# Mutating a two-helix minibinder against a TetR-type protein

The binder covered a mostly helical surface of an HTH TetR-type domain-containing protein from Solitalea. On this surface, a hydrophobic patch lay among acidic side chains, with basic residues off to one side.

Target sequence: MKQQVADKRQSILNSSLEIITEHGFHGSSMKIIAEKAGVASGTVYLYFKSKDELINELFLEIRRRINDVVQNSFDEEEEYKKNFANVWHSLYDFYLNNLQVFRFIEQYSSSPFIVETTKRKGEKILAPVYEILGMGIDQGYLKPMHSTALLSLVYGPIVALVRFHQTNEINLNEDVLIDEIIESCWLGVKK

Starting binder, 63 residues: SEMREKQFLLRLRILRKMAYDQLKRLEESGGFDPEKARKIIEKAIESMKDALEVYEELIALEQ

Modelled complex:
Amino acid sequence: MKQQVADKRQSILNSSLEIITEHGFHGSSMKIIAEKAGVASGTVYLYFKSKDELINELFLEIRRRINDVVQNSFDEEEEYKKNFANVWHSLYDFYLNNLQVFRFIEQYSSSPFIVETTKRKGEKILAPVYEILGMGIDQGYLKPMHSTALLSLVYGPIVALVRFHQTNEINLNEDVLIDEIIESCWLGVKK
Amino acid sequence: SEMREKQFLLRLRILRKMAYDQLKRLEESGGFDPEKARKIIEKAIESMKDALEVYEELIALEQ
């Protein structure tokens, strides 16, 4: 029962991600999302009261997936530099293998469809990213700079590379190339 | 789940380390100001409460 409920909710969220990124928010309906998810329209309304609620819950689900990538790739027993490289590489791999998630972030994360309470909840879910960077500053591994600026220097290159991959301007399948990019990012932010 | 518990405990250990390091730097910067120390501790407690809230919500979603 509990596992089956979780499976249906997740299926609806996955289907909404696909439908919204392909047709836009206004070109999507709860009926079309239900059909893609393989459930009756009434079933979708058991989980989400409206399309607006569904998009806000999809935003939070994406924040949870990103948090899982970050926290699961971080090993407290490893040196900070190795953790930096592992987290960076894992986020890169996640976006490369989940381009619908990347497109949703690019189109909807700052949109008026995501309400303020949802944005604040999403910030709490992603707080570990800033806490890991803050620890790096506090322990002398990273340059002491504004945390958002630091995030821009480490995260920005991932976003740009995935975007160029989508446009076929770069082939990102070389591990040696990615290791060189990670090292360049590290050298740019290390103390 | 076991994954959620491990993530929560890791986050708490990081927050503890940050609070300790910030208090140590306050001591080193020319004297231990109790009001600055209070702010560091209160921020750490708020962050830990937020971490617990997130953990509880993640567990609820799995049920």
């Amino acid at each position: 029962m509990k596992q089956q409920v979780a499976d249906k909710r997740q299926s609806i969220l996955n289907s909404s991600l696909e439908i919204i990124t392909e047709h836009g928010f206004h070109g999507s309906s709860m009926k079309i999302i239900a059909e893609k998810a393989g459930v009756a329209s009434g079933t979708v309304y058991l989980y989400f009261k409206s399309k607006d609620e569904l998009i806000n819950e999809l935003f939070l689900e994406i924040r949870r997936r990103i948090n899982d990538v970050v926290q699961n790739s971080f090993d407290e027993e490893e040196e900070y530099k190795k953790n930096f490289a592992n987290v960076w590489h894992s986020l890169y791999d996640f976006y490369l293998n989940n381009l619908q998630v990347f497109r949703f972030i690019e189109q909807y994360s700052s949109s008026p469809f995501i309400v303020e309470t949802t944005k604040r909840k999403g910030e709490k879910i992603l707080a570990p990213v800033y806490e890991i960077l803050g620890m790096g500053i506090d322990q002398g591994y990273l340059k002491p700079m504004h945390s958002t600026a630091l995030l821009s220097l480490v995260y920005g290159p991932i976003v740009a590379l995935v975007r160029f991959h989508q446009t076929n301007e770069i082939n990102l399948n070389e591990d040696v190339l990615i290791d060189e990019i990670i090292e360049s990012c590290w050298l740019g932010v290390k103390k | 789940s076991e994954m959620r518990e491990k993530q929560f405990l890791l986050r708490l250990r990081i927050l503890r380390k940050m609070a300790y390091d910030q208090l140590k730097r306050l001591e080193e910067s020319g004297g231990f100001d109790p009001e600055k120390a209070r702010k560091i501790i209160e921020k750490a407690i708020e962050s830990m409460k937020d971490a617990l809230e997130v953990y509880e919500e993640l567990i609820a979603l799995e049920q």

All structures and mutation effects reported here were computed rather than measured. Each trial was built on, and compared with, the current lead, meaning the best design up to that point. Mutations always refer to the binder.

## Trial 1: E53D

E53D was predicted to impair binding severely, and the starting design remained the current lead. E53, in the binder's second helix, had formed a salt bridge with target K124. Aspartate keeps the charge but is one methylene shorter, so it may have fallen short of the lysine. The variant had no reliable pose in which to check this.

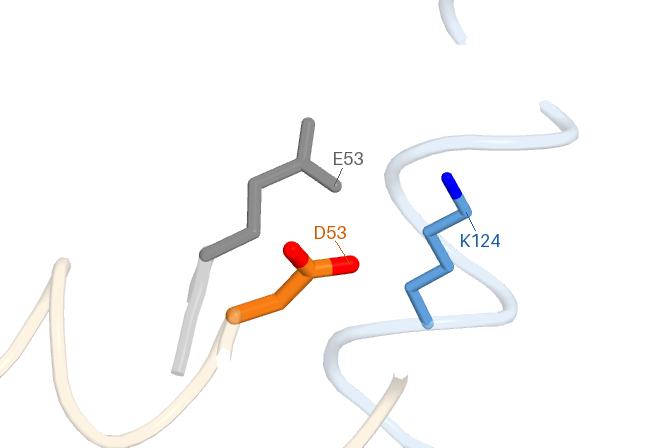
E53D overlaid on the earlier pose near target K124, with the old side chain in gray, the new one in orange and target residues in blue. Only one of the repeated predictions is pictured each time, with dashes for its possible hydrogen bonds; the discussion ignores those that don't recur across predictions.

## Trial 2: L58D

L58D was predicted to improve binding and was carried forward. The leucine, in helix 2, had rested against target R64, whereas aspartate formed a salt bridge with it. A complementary charge apparently suited this arginine better than nonpolar contact alone.

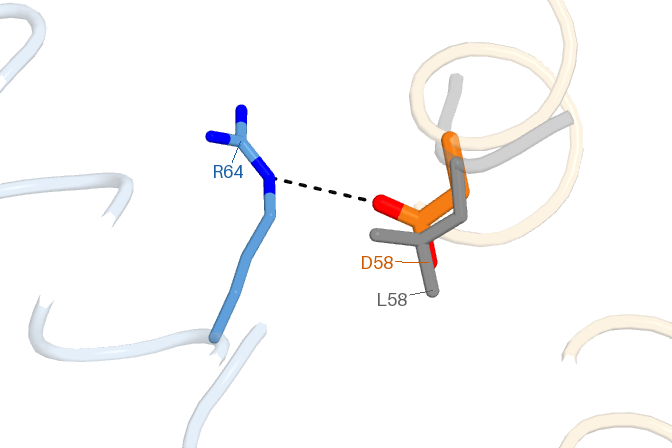
L58D beside target R64.

## Trial 3: L10M, R11M, K17R

With L10M, R11M and K17R, the design was far less likely to bind, by the model, and was discarded. In helix 1, L10 had lain against target F74 and E76, while K17 only grazed target M135 and Q139. R11 had contacted target P128 and formed a salt bridge with E131. Methionine cannot make that bridge, a plausible cost, but the variant could not be placed confidently and the mutations were not separated.

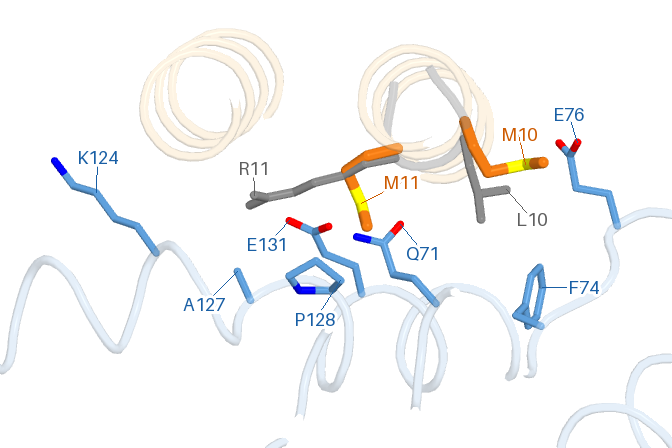
R11M and L10M superimposed on the earlier pose, with target F74, E76, P128 and E131.

## Trial 4: M18R

M18R was predicted to boost binding and gave a new current lead. Arginine preserved the methionine's contacts from helix 1 to target E131, G134 and M135, and added a salt bridge with target D138. Its long stem probably stood in for methionine while its charged tip reached the acid. Binder R11 stopped packing against E131 but kept its salt bridge.

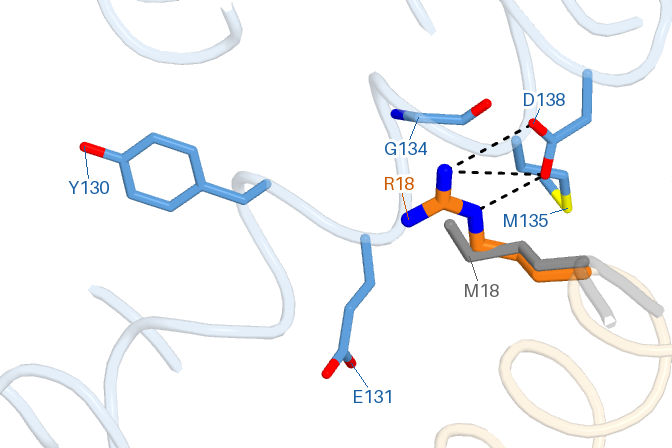
M18R among target E131, G134, M135 and D138.

## Trial 5: M3V, D21T, V54I

The combination of M3V, D21T and V54I was predicted to be deleterious and was dropped. Position 3 remained peripheral, and T21 settled against target D138, which aspartate had only brushed. In helix 2, I54 kept valine's contact with target I125 but exchanged K124 for K121. Binder R11 lost a hydrogen bond to the K124 backbone, although it regained packing against E131, and binder K17 paired with target E76. These mixed changes pointed to no single cause.

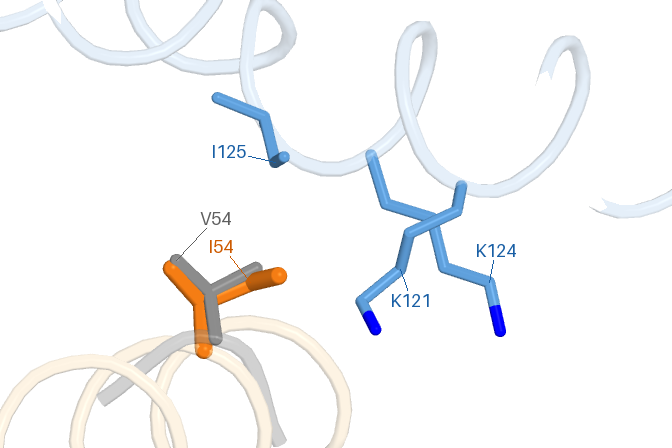
V54I with target K121, K124 and I125.

## Trial 6: I14D, E53L, E62L

Together, I14D, E53L and E62L were predicted to diminish binding sharply, and none was kept. The variant lacked a dependable pose. I14, in helix 1, had nestled against target F74, E131 and M135, where aspartate would bring negative charge near both nonpolar groups and another acid. E53L removed the charge that paired with target K124, while E62 had scarcely reached the target. Either of the first two mutations could have accounted for the loss.

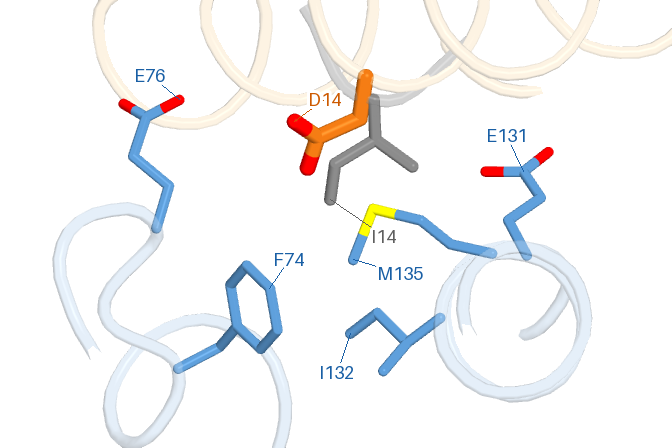
I14D overlaid on the earlier pose, with target F74, E131, I132 and M135.

## Trial 7: K17T, R25N, K39E

K17T, R25N and K39E were jointly predicted to be beneficial, and all three entered the current lead. N25, in helix 1, preserved arginine's hydrogen bond to the target D138 backbone. T17 remained marginal, and position 39 had no stable target contact before or after. Elsewhere, binder I14 gained contact with target I132, and binder D21 formed a hydrogen bond to target Q139. Binder D58 and L61 lost their salt bridge and packing, respectively, with target R64. Better seating of helix 1 may have outweighed those losses, but no individual mutation could be credited.

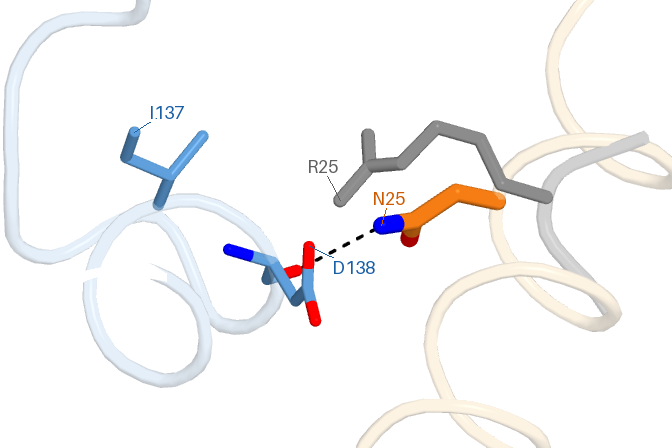
R25N next to target I137 and D138.

## Trial 8: L10F, D21F, N25R

Introducing L10F, D21F and N25R made the design less likely to bind, by the model, so the current lead stood. F10 added target Q71 to leucine's contacts, but binder I14 lost target F74. F21 traded the hydrogen bond to target Q139 for packing against D138 and Q139. R25 lacked asparagine's hydrogen bond and sat near target K191, where like charges may have repelled.

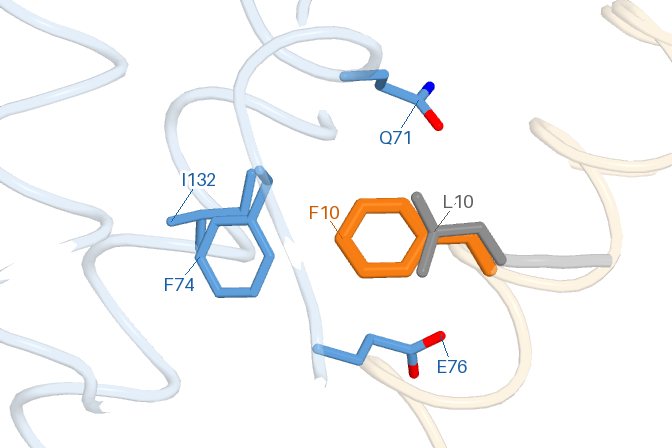
L10F with target Q71, F74, E76 and I132.

## Trial 9: I14Q

I14Q alone was predicted to be strongly deleterious and was rejected. Isoleucine had contacted target F74, E131, I132 and M135, whereas the glutamine variant found no convincing pose. Because glutamine is uncharged, this suggested that polarity or the loss of isoleucine's shape was enough to disrupt the hydrophobic patch.

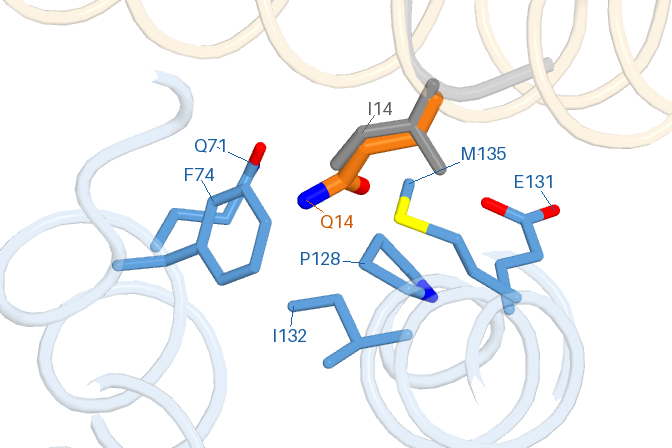
I14Q superimposed on the earlier pose, with target F74, E131, I132 and M135.

## Trial 10: E5L, L10F, D21F

E5L, L10F and D21F were together predicted to impair binding and were not retained. Position 5 stayed clear of the target, and F21 again gave up the hydrogen bond to target Q139. F10 additionally reached target Q71 and I132, while binder I14 lost both F74 and I132, perhaps crowded out by the ring. The salt bridge from binder D58 to target R64 returned without rescuing the design.

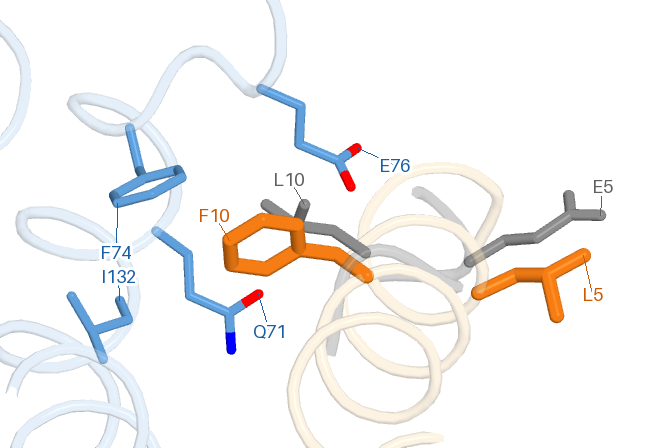
L10F and E5L, with target Q71, F74, E76 and I132.

## Trial 11: L15F

L15F was predicted to diminish binding, leaving the current lead in place. Both side chains leaned from helix 1 onto target E131. However, binder I14 lost target F74 and I132, and binder R18 stopped packing against E131, although binder L10 gained target Q71. The larger ring may have nudged the helix away from its preferred fit.

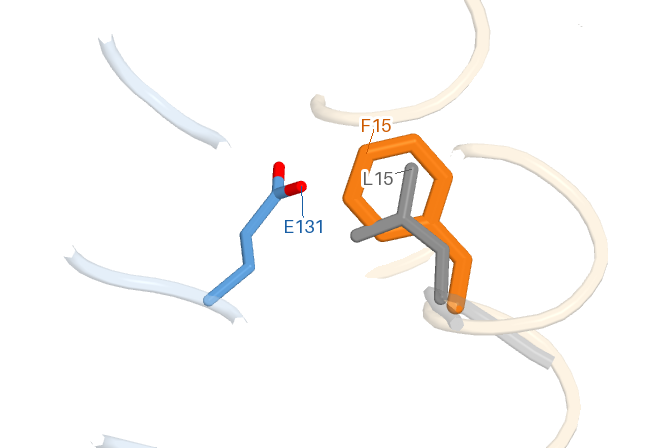
L15F beside target E131.

## Trial 12: R18K, L61I, Q63L

A variant carrying R18K, L61I and Q63L was much less likely to bind, by the model, and was set aside. K18 kept the salt bridge to target D138 but lost G134, and binder I14 lost target M135. Near the binder's C-terminus, I61 met target R9 more closely, while L63 lost a faint contact with target V5. Arginine may have contributed shape as well as charge, though R18K was not tested alone.

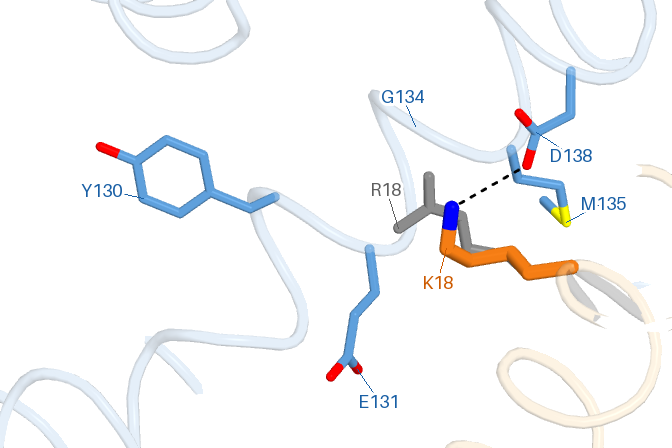
R18K among target E131, G134, M135 and D138.

## Trial 13: D50Y

D50Y was predicted to impair binding greatly and was not adopted. Tyrosine still touched target K124 from helix 2 but could not reproduce aspartate's salt bridge. Binder I14 also lost target M135, while binder D58 regained its bridge to target R64. The result suggested that K124 needed an opposite charge here, beyond simple contact.

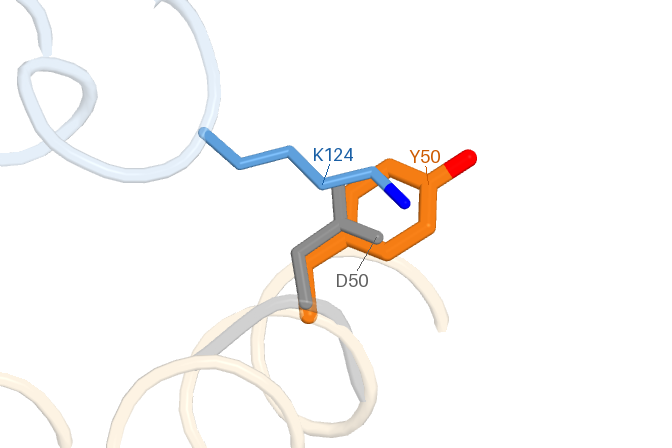
D50Y beside target K124.

## Trial 14: L10F, Q22R, D58M

The set L10F, Q22R and D58M was predicted to be deleterious and was discarded. R22, in helix 1, still touched target D138 but lost glutamine's hydrogen bond and formed no salt bridge. M58 lay against target R64, which aspartate now only skimmed. F10 again reached target Q71 as binder I14 lost F74 and I132. Crowding was again plausible, although L10F never appeared alone.

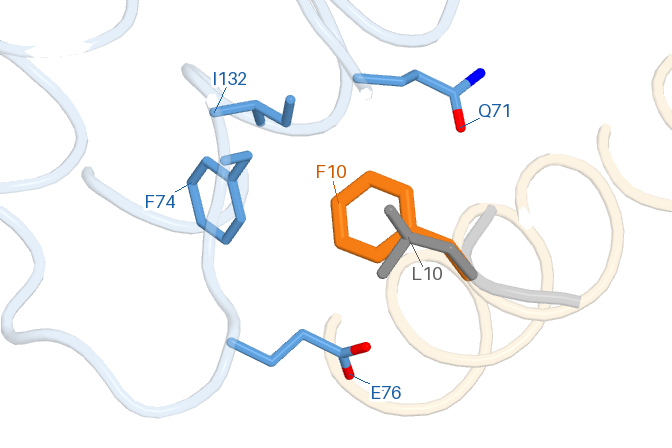
L10F near target Q71, F74, E76 and I132.

## Trial 15: R18E

R18E was predicted to diminish binding drastically, and the current lead was retained. Arginine had spanned target E131, G134 and M135 and paired with D138. Glutamate would put a negative charge between two target acids, so repulsion probably explained why no credible pose emerged.

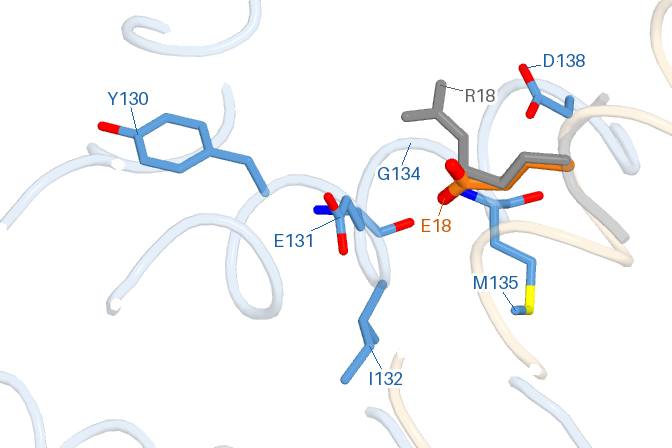
R18E overlaid on the earlier pose, with target E131, G134, M135 and D138.

## Trial 16: R11E

R11E was predicted to be highly deleterious and was rejected. R11 had combined a hydrogen bond to the target K124 backbone, contact with P128 and a salt bridge with E131. The variant's placement was uncertain, but glutamate would be expected to repel E131 and could not donate that hydrogen bond.

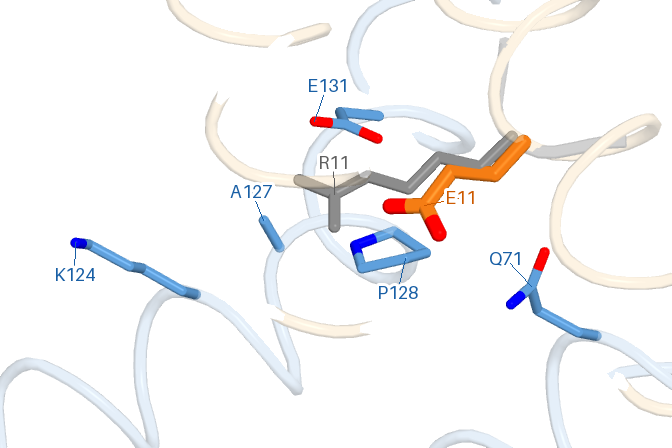
R11E superimposed on the earlier pose, with target K124, P128 and E131.

## The resulting design

The best design came from trial 7 and carried K17T, M18R, R25N, K39E and L58D. By the model, it was far more likely to bind than the starting design, and its interface was predicted with confidence.

Final binder sequence: SEMREKQFLLRLRILRTRAYDQLKNLEESGGFDPEKAREIIEKAIESMKDALEVYEEDIALEQ

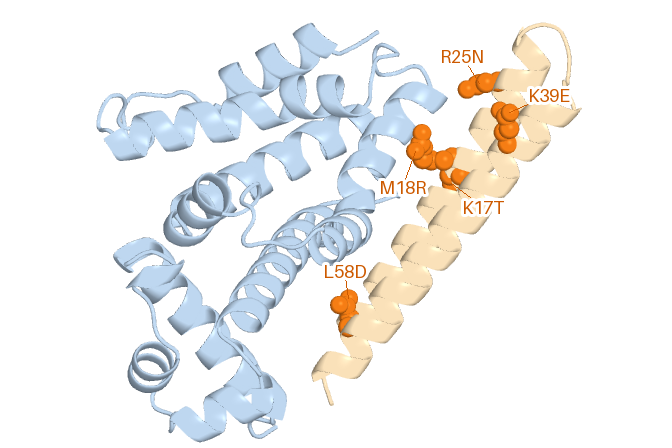
The whole final complex, with the target in pale blue, the binder in pale orange and side chains that differ from the start as orange spheres.

## What the predictions favor

On helix 1, the predictions favored a nonpolar isoleucine at binder position 14, against target F74, I132 and M135, with leucines at 10 and 15. They favored arginines at 11 and 18, paired with target E131 and D138. Binder D21, Q22 and N25 supplied hydrogen bonds around target D138 and Q139, though none was changed alone. Binder R4, Q7 and R13 engaged target D68, N72 and E76 but went untested.

On helix 2, the predictions favored aspartate at binder position 50 and the longer glutamate at 53, both facing target K124. Aspartate at 58 also helped, although its bridge to target R64 did not persist.

The changes to avoid were polar residues at binder position 14, acids at 11 or 18, and loss of charge or reach toward target K124. Phenylalanine at 15, and possibly at 10, was also disfavored, coinciding each time with lost contacts between binder I14 and the target's hydrophobic patch.